# Design review: an antibody Fv against a Novosphingobium YCII-related protein

## The starting design

The starting design is an antibody Fv, with a heavy chain (HC) and a light chain (LC), set against a YCII-related domain-containing protein from an unclassified Novosphingobium. Every structure and outcome here is computed, and nothing rests on a binding measurement.

Target, possibly one domain of the protein: MGKYVMVVQSAAVPGKEAEYRDWYDAVHFHEICAIPGITGGRRLEPTGVAMGGDGPQSLVLYEIEADDPGAVMAEMAARSADGRITRSEFMDRSQSKLWIYADREMEG

Starting Fv: VH: QVKLVQSGAEVKKPGASVKVSCKASGYTFTEYSVAWVRQAPGQGLEWIGEINLKDGKTNYAQKFQGRATMTADTSTSTVYMELSSLRSEDTAVYYCARSDPYGLAEDVWGQGTTVTVSS VL: DIQMTQSPSSLSASVGDRVTITCQASQDVDFLLNWYQQKPGKAPKLLIYYGFLRASGVPSRFSGSGSGTDYTFTISSLQPEDIATYYCQQKDSSSGTFGGGTKVEIK

Modelled complex:
Amino acid sequence: MGKYVMVVQSAAVPGKEAEYRDWYDAVHFHEICAIPGITGGRRLEPTGVAMGGDGPQSLVLYEIEADDPGAVMAEMAARSADGRITRSEFMDRSQSKLWIYADREMEG
Amino acid sequence: QVKLVQSGAEVKKPGASVKVSCKASGYTFTEYSVAWVRQAPGQGLEWIGEINLKDGKTNYAQKFQGRATMTADTSTSTVYMELSSLRSEDTAVYYCARSDPYGLAEDVWGQGTTVTVSS
Amino acid sequence: DIQMTQSPSSLSASVGDRVTITCQASQDVDFLLNWYQQKPGKAPKLLIYYGFLRASGVPSRFSGSGSGTDYTFTISSLQPEDIATYYCQQKDSSSGTFGGGTKVEIK
């Protein structure tokens, strides 16, 4: 069983930041965390401290414990298709990006 | 082994109808949808519609509304697509394809059926 | 129906080259975007679904990325057997609109 992090960048539709935050906190985060293999997550916001340019408006790191992280993503796709993961008019989906990273084995 | 086998080539005149069959095997027929996609000579893929075999509901691309009709016979695990009022631009290879249970993609395809419409 | 603009319409590359194909939807399709490979005389084969997930048995040199309206398909190191036409498809609407296709050749 492996450990991974799903990195999600997103942004609100301009002028809907509060509605987006409230929806994400109350609905979306919990829908994603209900996916088998996702063991939790952290919702993050920029501090203004940056090198090389601004980070995304919203960043979420989801912890994954699974044999195959691809199966976790396939389940997410299925739940999006059948409505168990809802869409929000407050999310600017053109800003949405998602990656899965594995721990790098390091000496020491 | 999941497999879709389609009926043979058809030659039709303008104004006629054609009915292509697609026989499924190797999976539980009523748990999936079947889509139909065509490809005119030298052209790209064009989605026609799909039939959900759990409930029999159909969905057609706007271009084919009123001309395409999809039906199924669960006793033979066979889907049919009928296209009426044929024109020369309906000349194409017609594929059936199984949609996964969540409707995300067409994961298994038939071999294709060539339909030629000529005067 | 959602319009899909795929580019380029054709390309030629050497074995080992990185190949990139793009697809733009007329509206946000929310990762409900697939990529298919079609070799001459054969039915299409699903490679990528949900924007980035590889179908079973698909080599890792094939990948998808993107979001919203803009999606990219990449072959990290082109192989001779990758000569084919590639199609994107959206599945966010009640129809499954395809892009116009990209013919990939080896020079």

Numbering is sequential along each chain and follows no antibody scheme. Binder residues carry HC or LC, and unprefixed residues are the target's.

The Fv lies against an alanine-rich helix. In CDR-H3, HC Y102 rests on A78 and HC L104 on A77. In CDR-L2, LC Y50 covers A77 and S80 and hydrogen-bonds to S80, while LC F52 meets M73 and LC L53 meets M73 and A74. Nearby, LC D30 and LC D92 form salt bridges with R87, and LC D28 forms one with R93. Framework residue LC S67 hydrogen-bonds to the backbone of S96. Each mutant is built from, and compared with, the incumbent, the best design so far.

## HC E31→K/HC Y102→K/LC R54→L/LC D92→S

HC Y102 rests on A78 and LC D92 pairs with R87, while the other two residues have no steady target contact. Predicted affinity after these mutations stands below the incumbent's. No reliable pose emerges. Losing a ring and a salt bridge could both matter, but their effects cannot be separated.

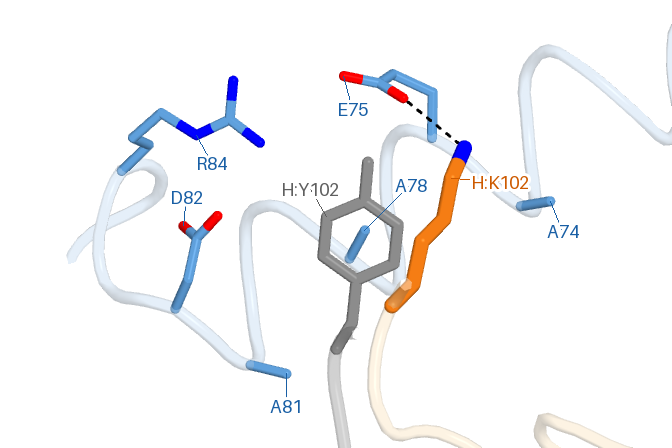
HC Y102→K near A78, D82 and R84, with the old side chain gray, the new one orange and target residues blue. Here and below, any dashes link polar atoms that lie close in one sampled model; only those that persist from model to model count as bonds in the text.

## LC D30→G/LC Y50→F/LC F52→W/LC L53→V

LC D30 contacts both arginines, and the three CDR-L2 residues cover M73, A74, A77 and S80. Compared with the incumbent, this set produces looser predicted binding. The pose is uncertain. The mutant lacks both an acid for R87 and the hydroxyl for S80, and either loss may contribute.

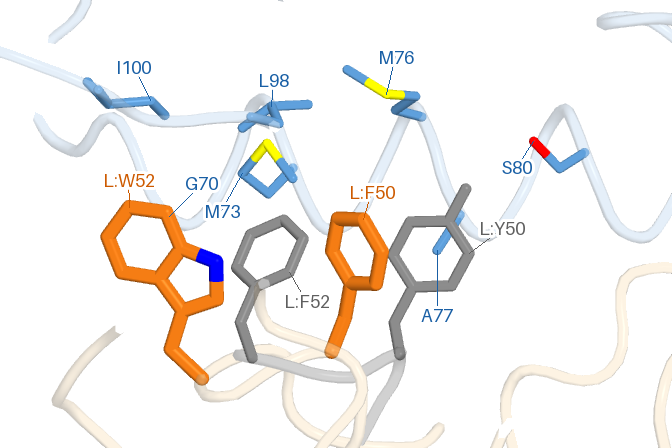
LC Y50→F/LC F52→W beside M73, A77 and S80.

## HC L104→M/LC D30→E/LC L32→I/LC Y50→E

HC L104 and LC Y50 share A77, LC D30 pairs with R87, and LC L32 grazes that arginine. These mutations are expected to weaken the complex. The Fv cannot be placed with confidence. Three changes are conservative, which makes a charge against the nonpolar helix at LC 50 a plausible but unproven cause.

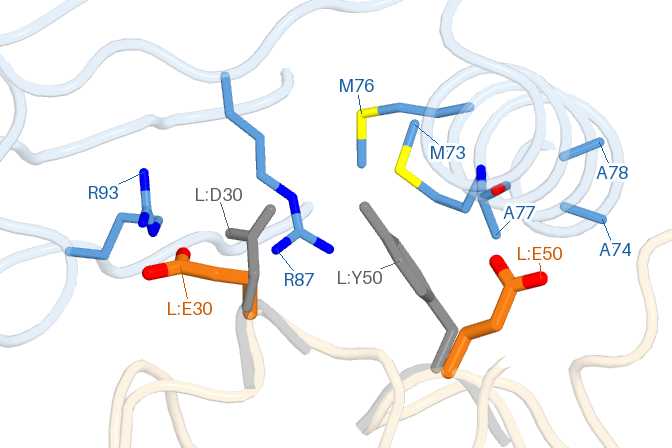
LC Y50→E/LC D30→E laid onto the earlier pose, with A77, R87 and R93.

## HC Y102→K

The tyrosine that rests on A78 now changes alone. Predicted affinity falls below the incumbent's. With no dependable pose, the reason is an inference: a flexible, charged lysine probably covers an alanine methyl group less well than a flat ring does.

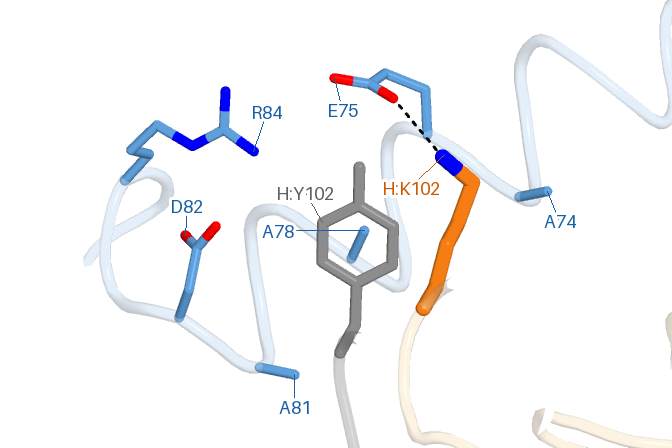
HC Y102→K with A78, A81, D82 and R84.

## LC D30→W

This CDR-L1 aspartate forms a salt bridge with R87 and lies against R93. Tryptophan here produces tighter predicted binding, and the mutant becomes the incumbent. The salt bridge is gone, but the indole packs against both arginines. Arginine offers a flat charged group and a hydrocarbon stem, and covering these may be worth more than an exposed ion pair.

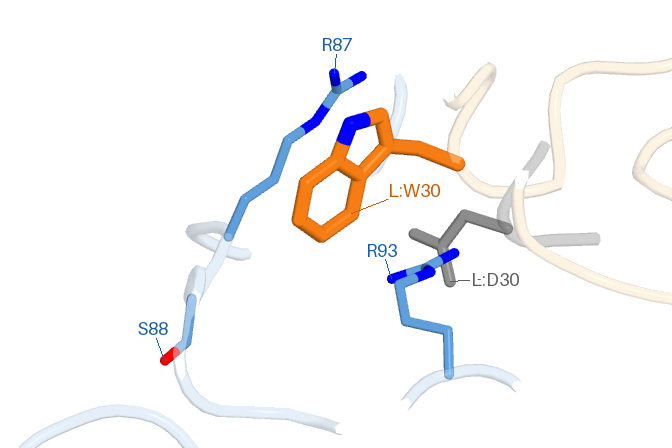
LC D30→W beside R87, S88 and R93.

## HC Y102→L/HC L104→S/LC F52→L/LC D92→S

In the new incumbent, HC Y102 touches A78 and D82, HC L104 touches A77 and A81, LC F52 meets M73, and LC D92 pairs with R87. The combination is expected to weaken the complex greatly. No trustworthy pose remains. All four contacting side chains shrink, so the cost may be cumulative.

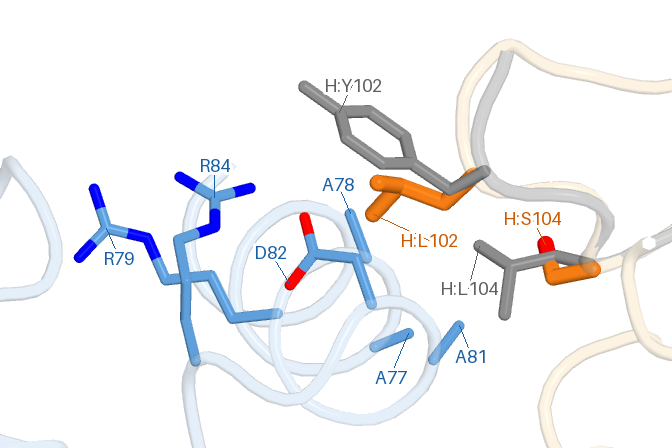
HC Y102→L/HC L104→S laid onto the earlier pose, with A77, A78, A81 and D82.

## HC K54→E/HC P101→K/LC W30→D/LC G51→I

Of these residues only LC W30 steadily touches the target, at R87 and R93. Modelled affinity stands below the incumbent's. The restored aspartate forms salt bridges with both arginines, and the other new residues make no steady contact. Elsewhere, HC Y102 leaves D82, LC Y50 stops packing against S80, and LC D92 loses R87. The new ion pairs apparently do not compensate, though no single mutation can be blamed.

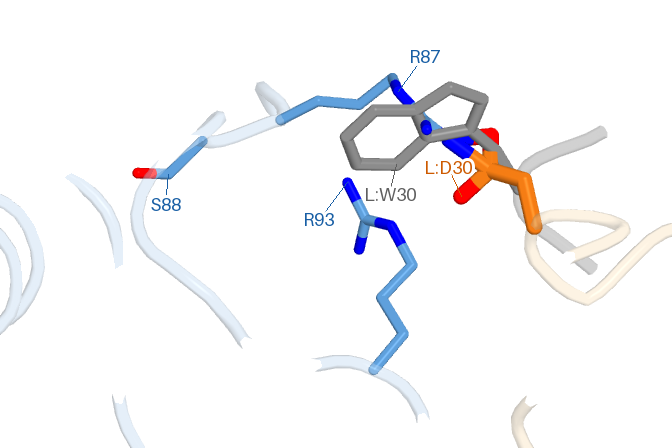
LC W30→D with R87, S88 and R93.

## LC D28→G

LC D28, in CDR-L1, forms a salt bridge with R93. Glycine produces much looser predicted binding than the incumbent shows. The pose becomes unreliable, suggesting that this ion pair helps anchor the loop, although added backbone flexibility could also contribute.

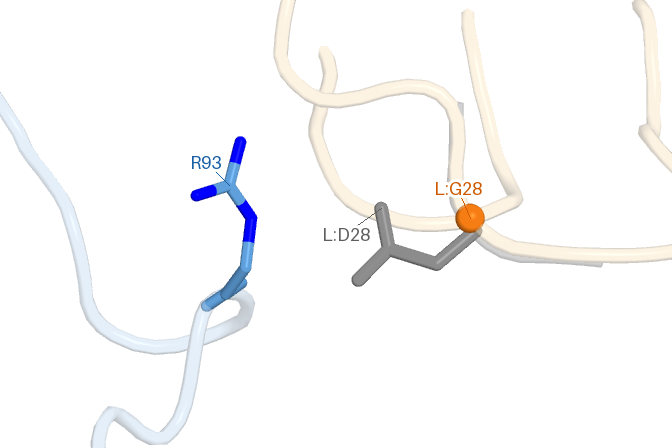
LC D28→G laid onto the earlier pose, beside R93.

## LC F31→D

In the incumbent, this CDR-L1 phenylalanine lies against R93. The mutation is expected to strengthen the complex greatly, and it is carried forward. The aspartate forms a salt bridge with R93, joining LC D28. With LC W30 already covering that arginine, a complementary charge may add more than the phenyl ring does.

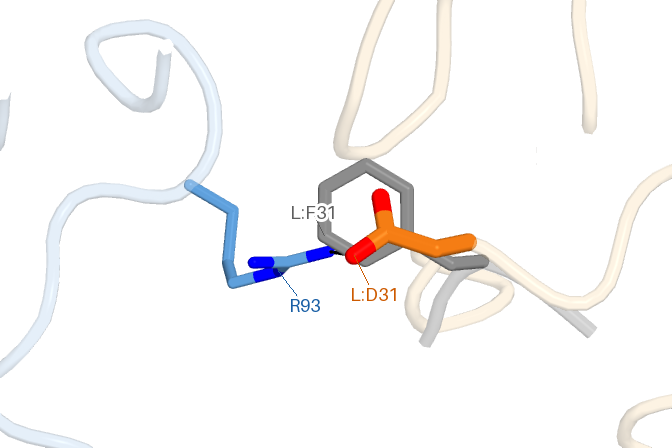
LC F31→D beside R93.

## LC W30→D

The tryptophan against R87 and R93 reverts alone, now with LC D31 next door. Predicted affinity stands far below the incumbent's. The mutant has no convincing pose. The result supports the value of the indole, and crowding acids at LC 28, 30 and 31 may add repulsion within the loop.

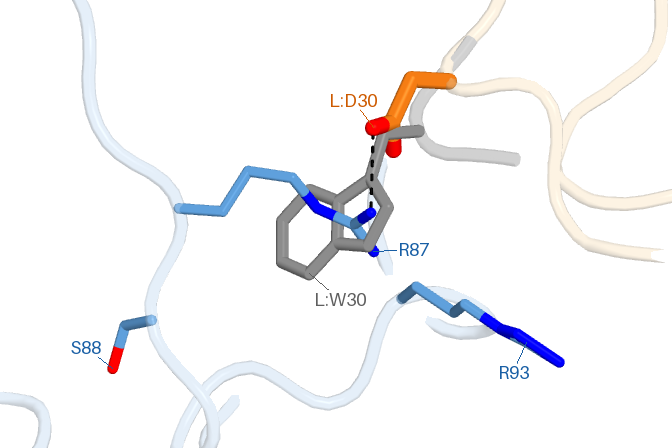
LC W30→D near R87, S88 and R93.

## HC Y102→K/LC D31→A/LC L32→V/LC Y50→F

HC Y102 rests on A78, LC D31 pairs with R93, LC L32 brushes A81 and R87, and LC Y50 hydrogen-bonds to S80. Together the mutations produce much looser predicted binding. HC K102 keeps A78 and gains a salt bridge with D82, but sits near the like charge of R84. LC A31 only skims R93, LC V32 only skims R87, and LC F50 keeps its packing without the hydrogen bond. Several losses probably outweigh the new ion pair.

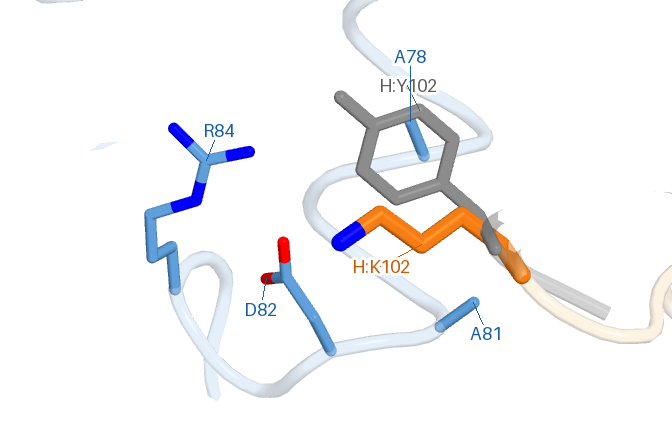
HC Y102→K among A78, D82 and R84.

## LC D28→Q

LC D28 both lies against R93 and pairs with its charge. Glutamine is expected to weaken the complex severely. No firm pose is found. Since a polar but neutral side chain does not substitute, the negative charge is probably what matters, though glutamine's extra length may play a part.

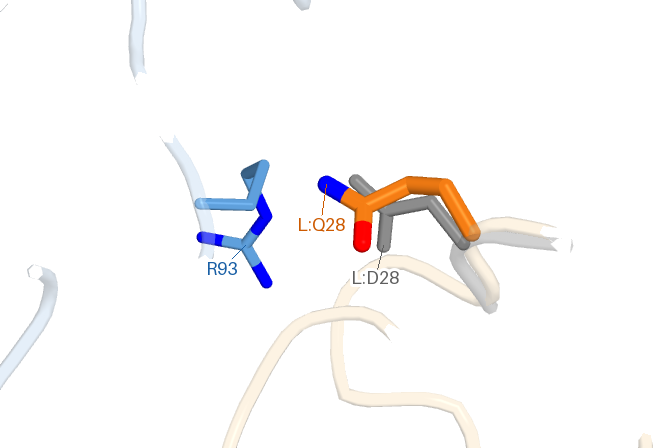
LC D28→Q laid onto the earlier pose, next to R93.

## HC L53→P/LC D31→W/LC G51→M/LC D92→E

LC D31 pairs with R93 and LC D92 with R87, while HC L53 and LC G51 have no steady target contact. Predicted affinity stands above the incumbent's, and all four mutations are carried forward.

LC W31 packs against R93 and S96, LC E92 keeps the salt bridge with R87, and HC P53 and LC M51 still make no steady contact. LC S67 trades its hydrogen bonds to the backbone of R93 and S96 for packing against R93, and LC D28 no longer packs against that arginine. The broad indole is a plausible contributor, but the gain belongs to the whole set.

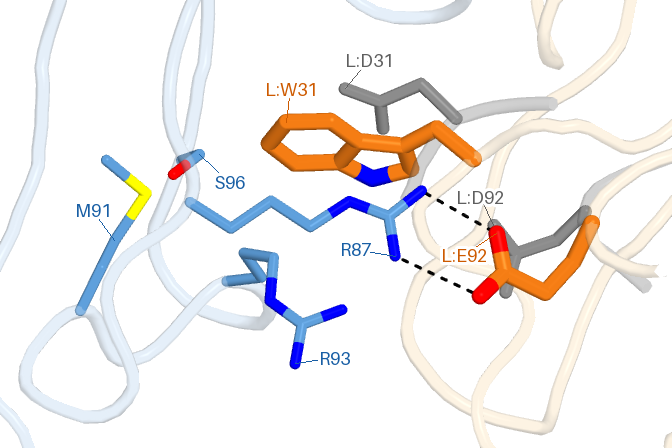
LC D31→W/LC D92→E with R87, M91, R93 and S96.

## LC W31→I

LC W31 spans R93 and S96. Compared with the incumbent, isoleucine produces much looser predicted binding. Its pose is unresolved. Being hydrophobic is apparently not enough here: the branched side chain has neither tryptophan's broad face nor aspartate's charge to offer R93.

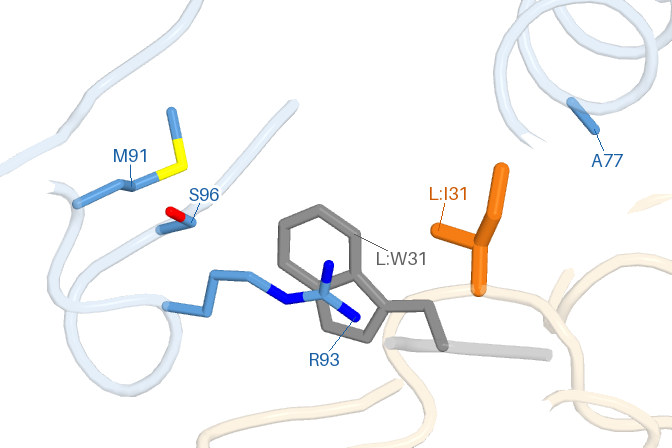
LC W31→I near M91, R93 and S96.

## HC G103→L

This CDR-H3 glycine, between HC Y102 and HC L104, has no steady target contact. The mutation is expected to weaken the complex sharply. No reliable pose results, and direct contacts do not explain the loss. Glycine may allow a backbone turn that positions both neighbours on the helix.

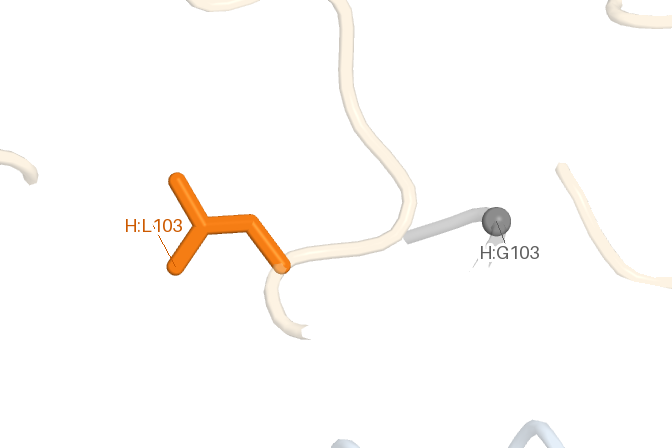
HC G103→L laid onto the earlier pose, with no target residue close enough to be drawn.

## LC Y49→F

This framework tyrosine makes only glancing contact with A74. Predicted affinity after the mutation stands below the incumbent's. The phenylalanine packs against A74, but HC L104 loses A81. Removing the hydroxyl may subtly reseat CDR-H3, costing more than the local contact gains.

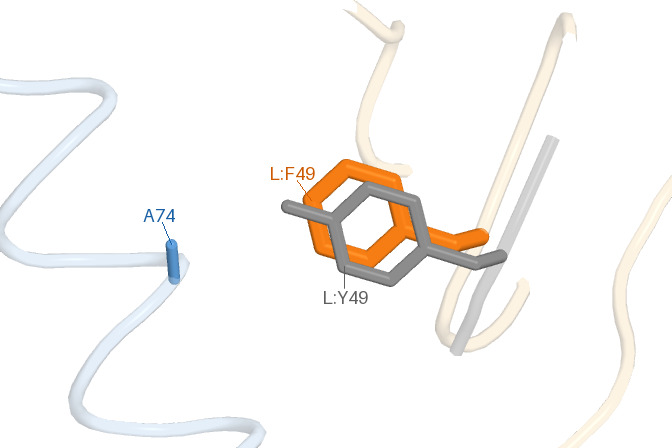
LC Y49→F beside A74.

## LC Y50→V

LC Y50 covers A77 and S80 and hydrogen-bonds to S80. Valine produces much looser predicted binding. It keeps only A77, and the pose shifts. HC Y102 gains packing and a hydrogen bond with E75, HC L104 gains A74 but loses A81, and LC W31 leaves R93 and S96. The tyrosine's reach and hydroxyl probably help hold the Fv in register along the helix.

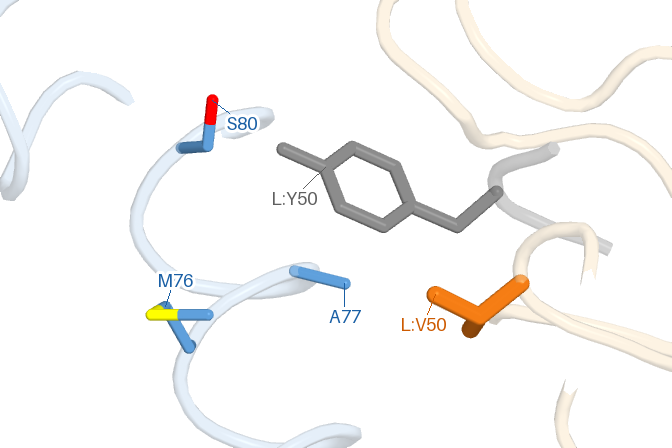
LC Y50→V with M76, A77 and S80.

## LC D28→G

LC D28 still pairs with R93, now alongside two tryptophans. Glycine is again expected to weaken the complex greatly. The pose cannot be trusted, and aromatic cover of R93 does not seem to replace the charge.

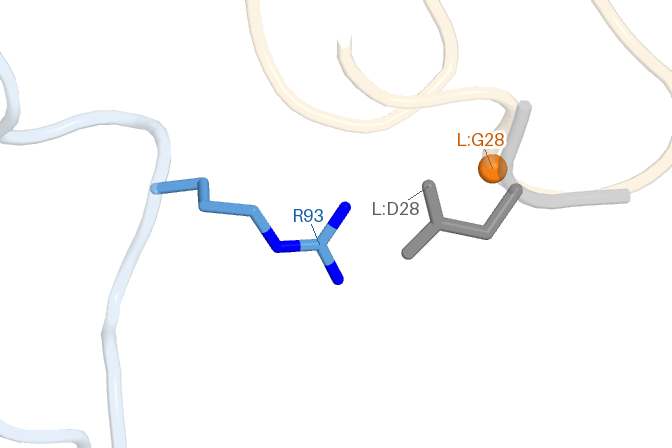
LC D28→G laid onto the earlier pose, with R93.

## The resulting design

The best design carries HC L53→P/LC D30→W/LC F31→W/LC G51→M/LC D92→E relative to the start. Its predicted binding is far better than the starting Fv's, although the modelled interface is only moderately confident.

Final Fv: VH: QVKLVQSGAEVKKPGASVKVSCKASGYTFTEYSVAWVRQAPGQGLEWIGEINPKDGKTNYAQKFQGRATMTADTSTSTVYMELSSLRSEDTAVYYCARSDPYGLAEDVWGQGTTVTVSS VL: DIQMTQSPSSLSASVGDRVTITCQASQDVWWLLNWYQQKPGKAPKLLIYYMFLRASGVPSRFSGSGSGTDYTFTISSLQPEDIATYYCQQKESSSGTFGGGTKVEIK

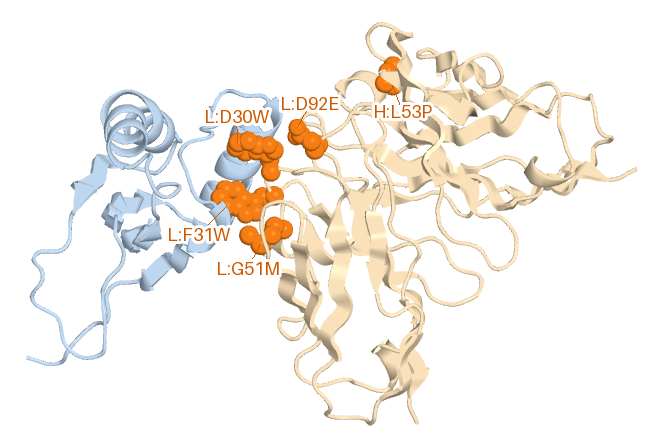
The whole final complex, with the target pale blue, the binder pale orange and side chains that differ from the start as orange spheres.

## What this target wants

Around R87 and R93, the predictions favor acids combined with broad aromatic faces. Keep aspartate at LC 28 for R93 and tryptophan at LC 30 across both arginines. At LC 31, aspartate outperforms phenylalanine, and tryptophan features in the best design, so either charge or a large ring can serve. An acid at LC 92 pairs with R87, though that position is never changed alone.

Along the helix, the predictions favor close nonpolar packing with a well-placed hydrogen bond. LC Y50 covers A77 and bonds to S80, HC Y102 covers A78 and D82, and HC L104 covers A77, A78 and A81. LC L32 on A81 and LC L53 on M73 extend the patch. HC G103 and LC Y49 are worth keeping despite little direct contact.

The predictions argue against removing the charge at LC 28, returning to aspartate at LC 30, placing branched aliphatic residues at LC 31 or LC 50, and putting lysine at HC 102. An added salt bridge is no assurance of better predicted binding, especially when it displaces a well-packed ring.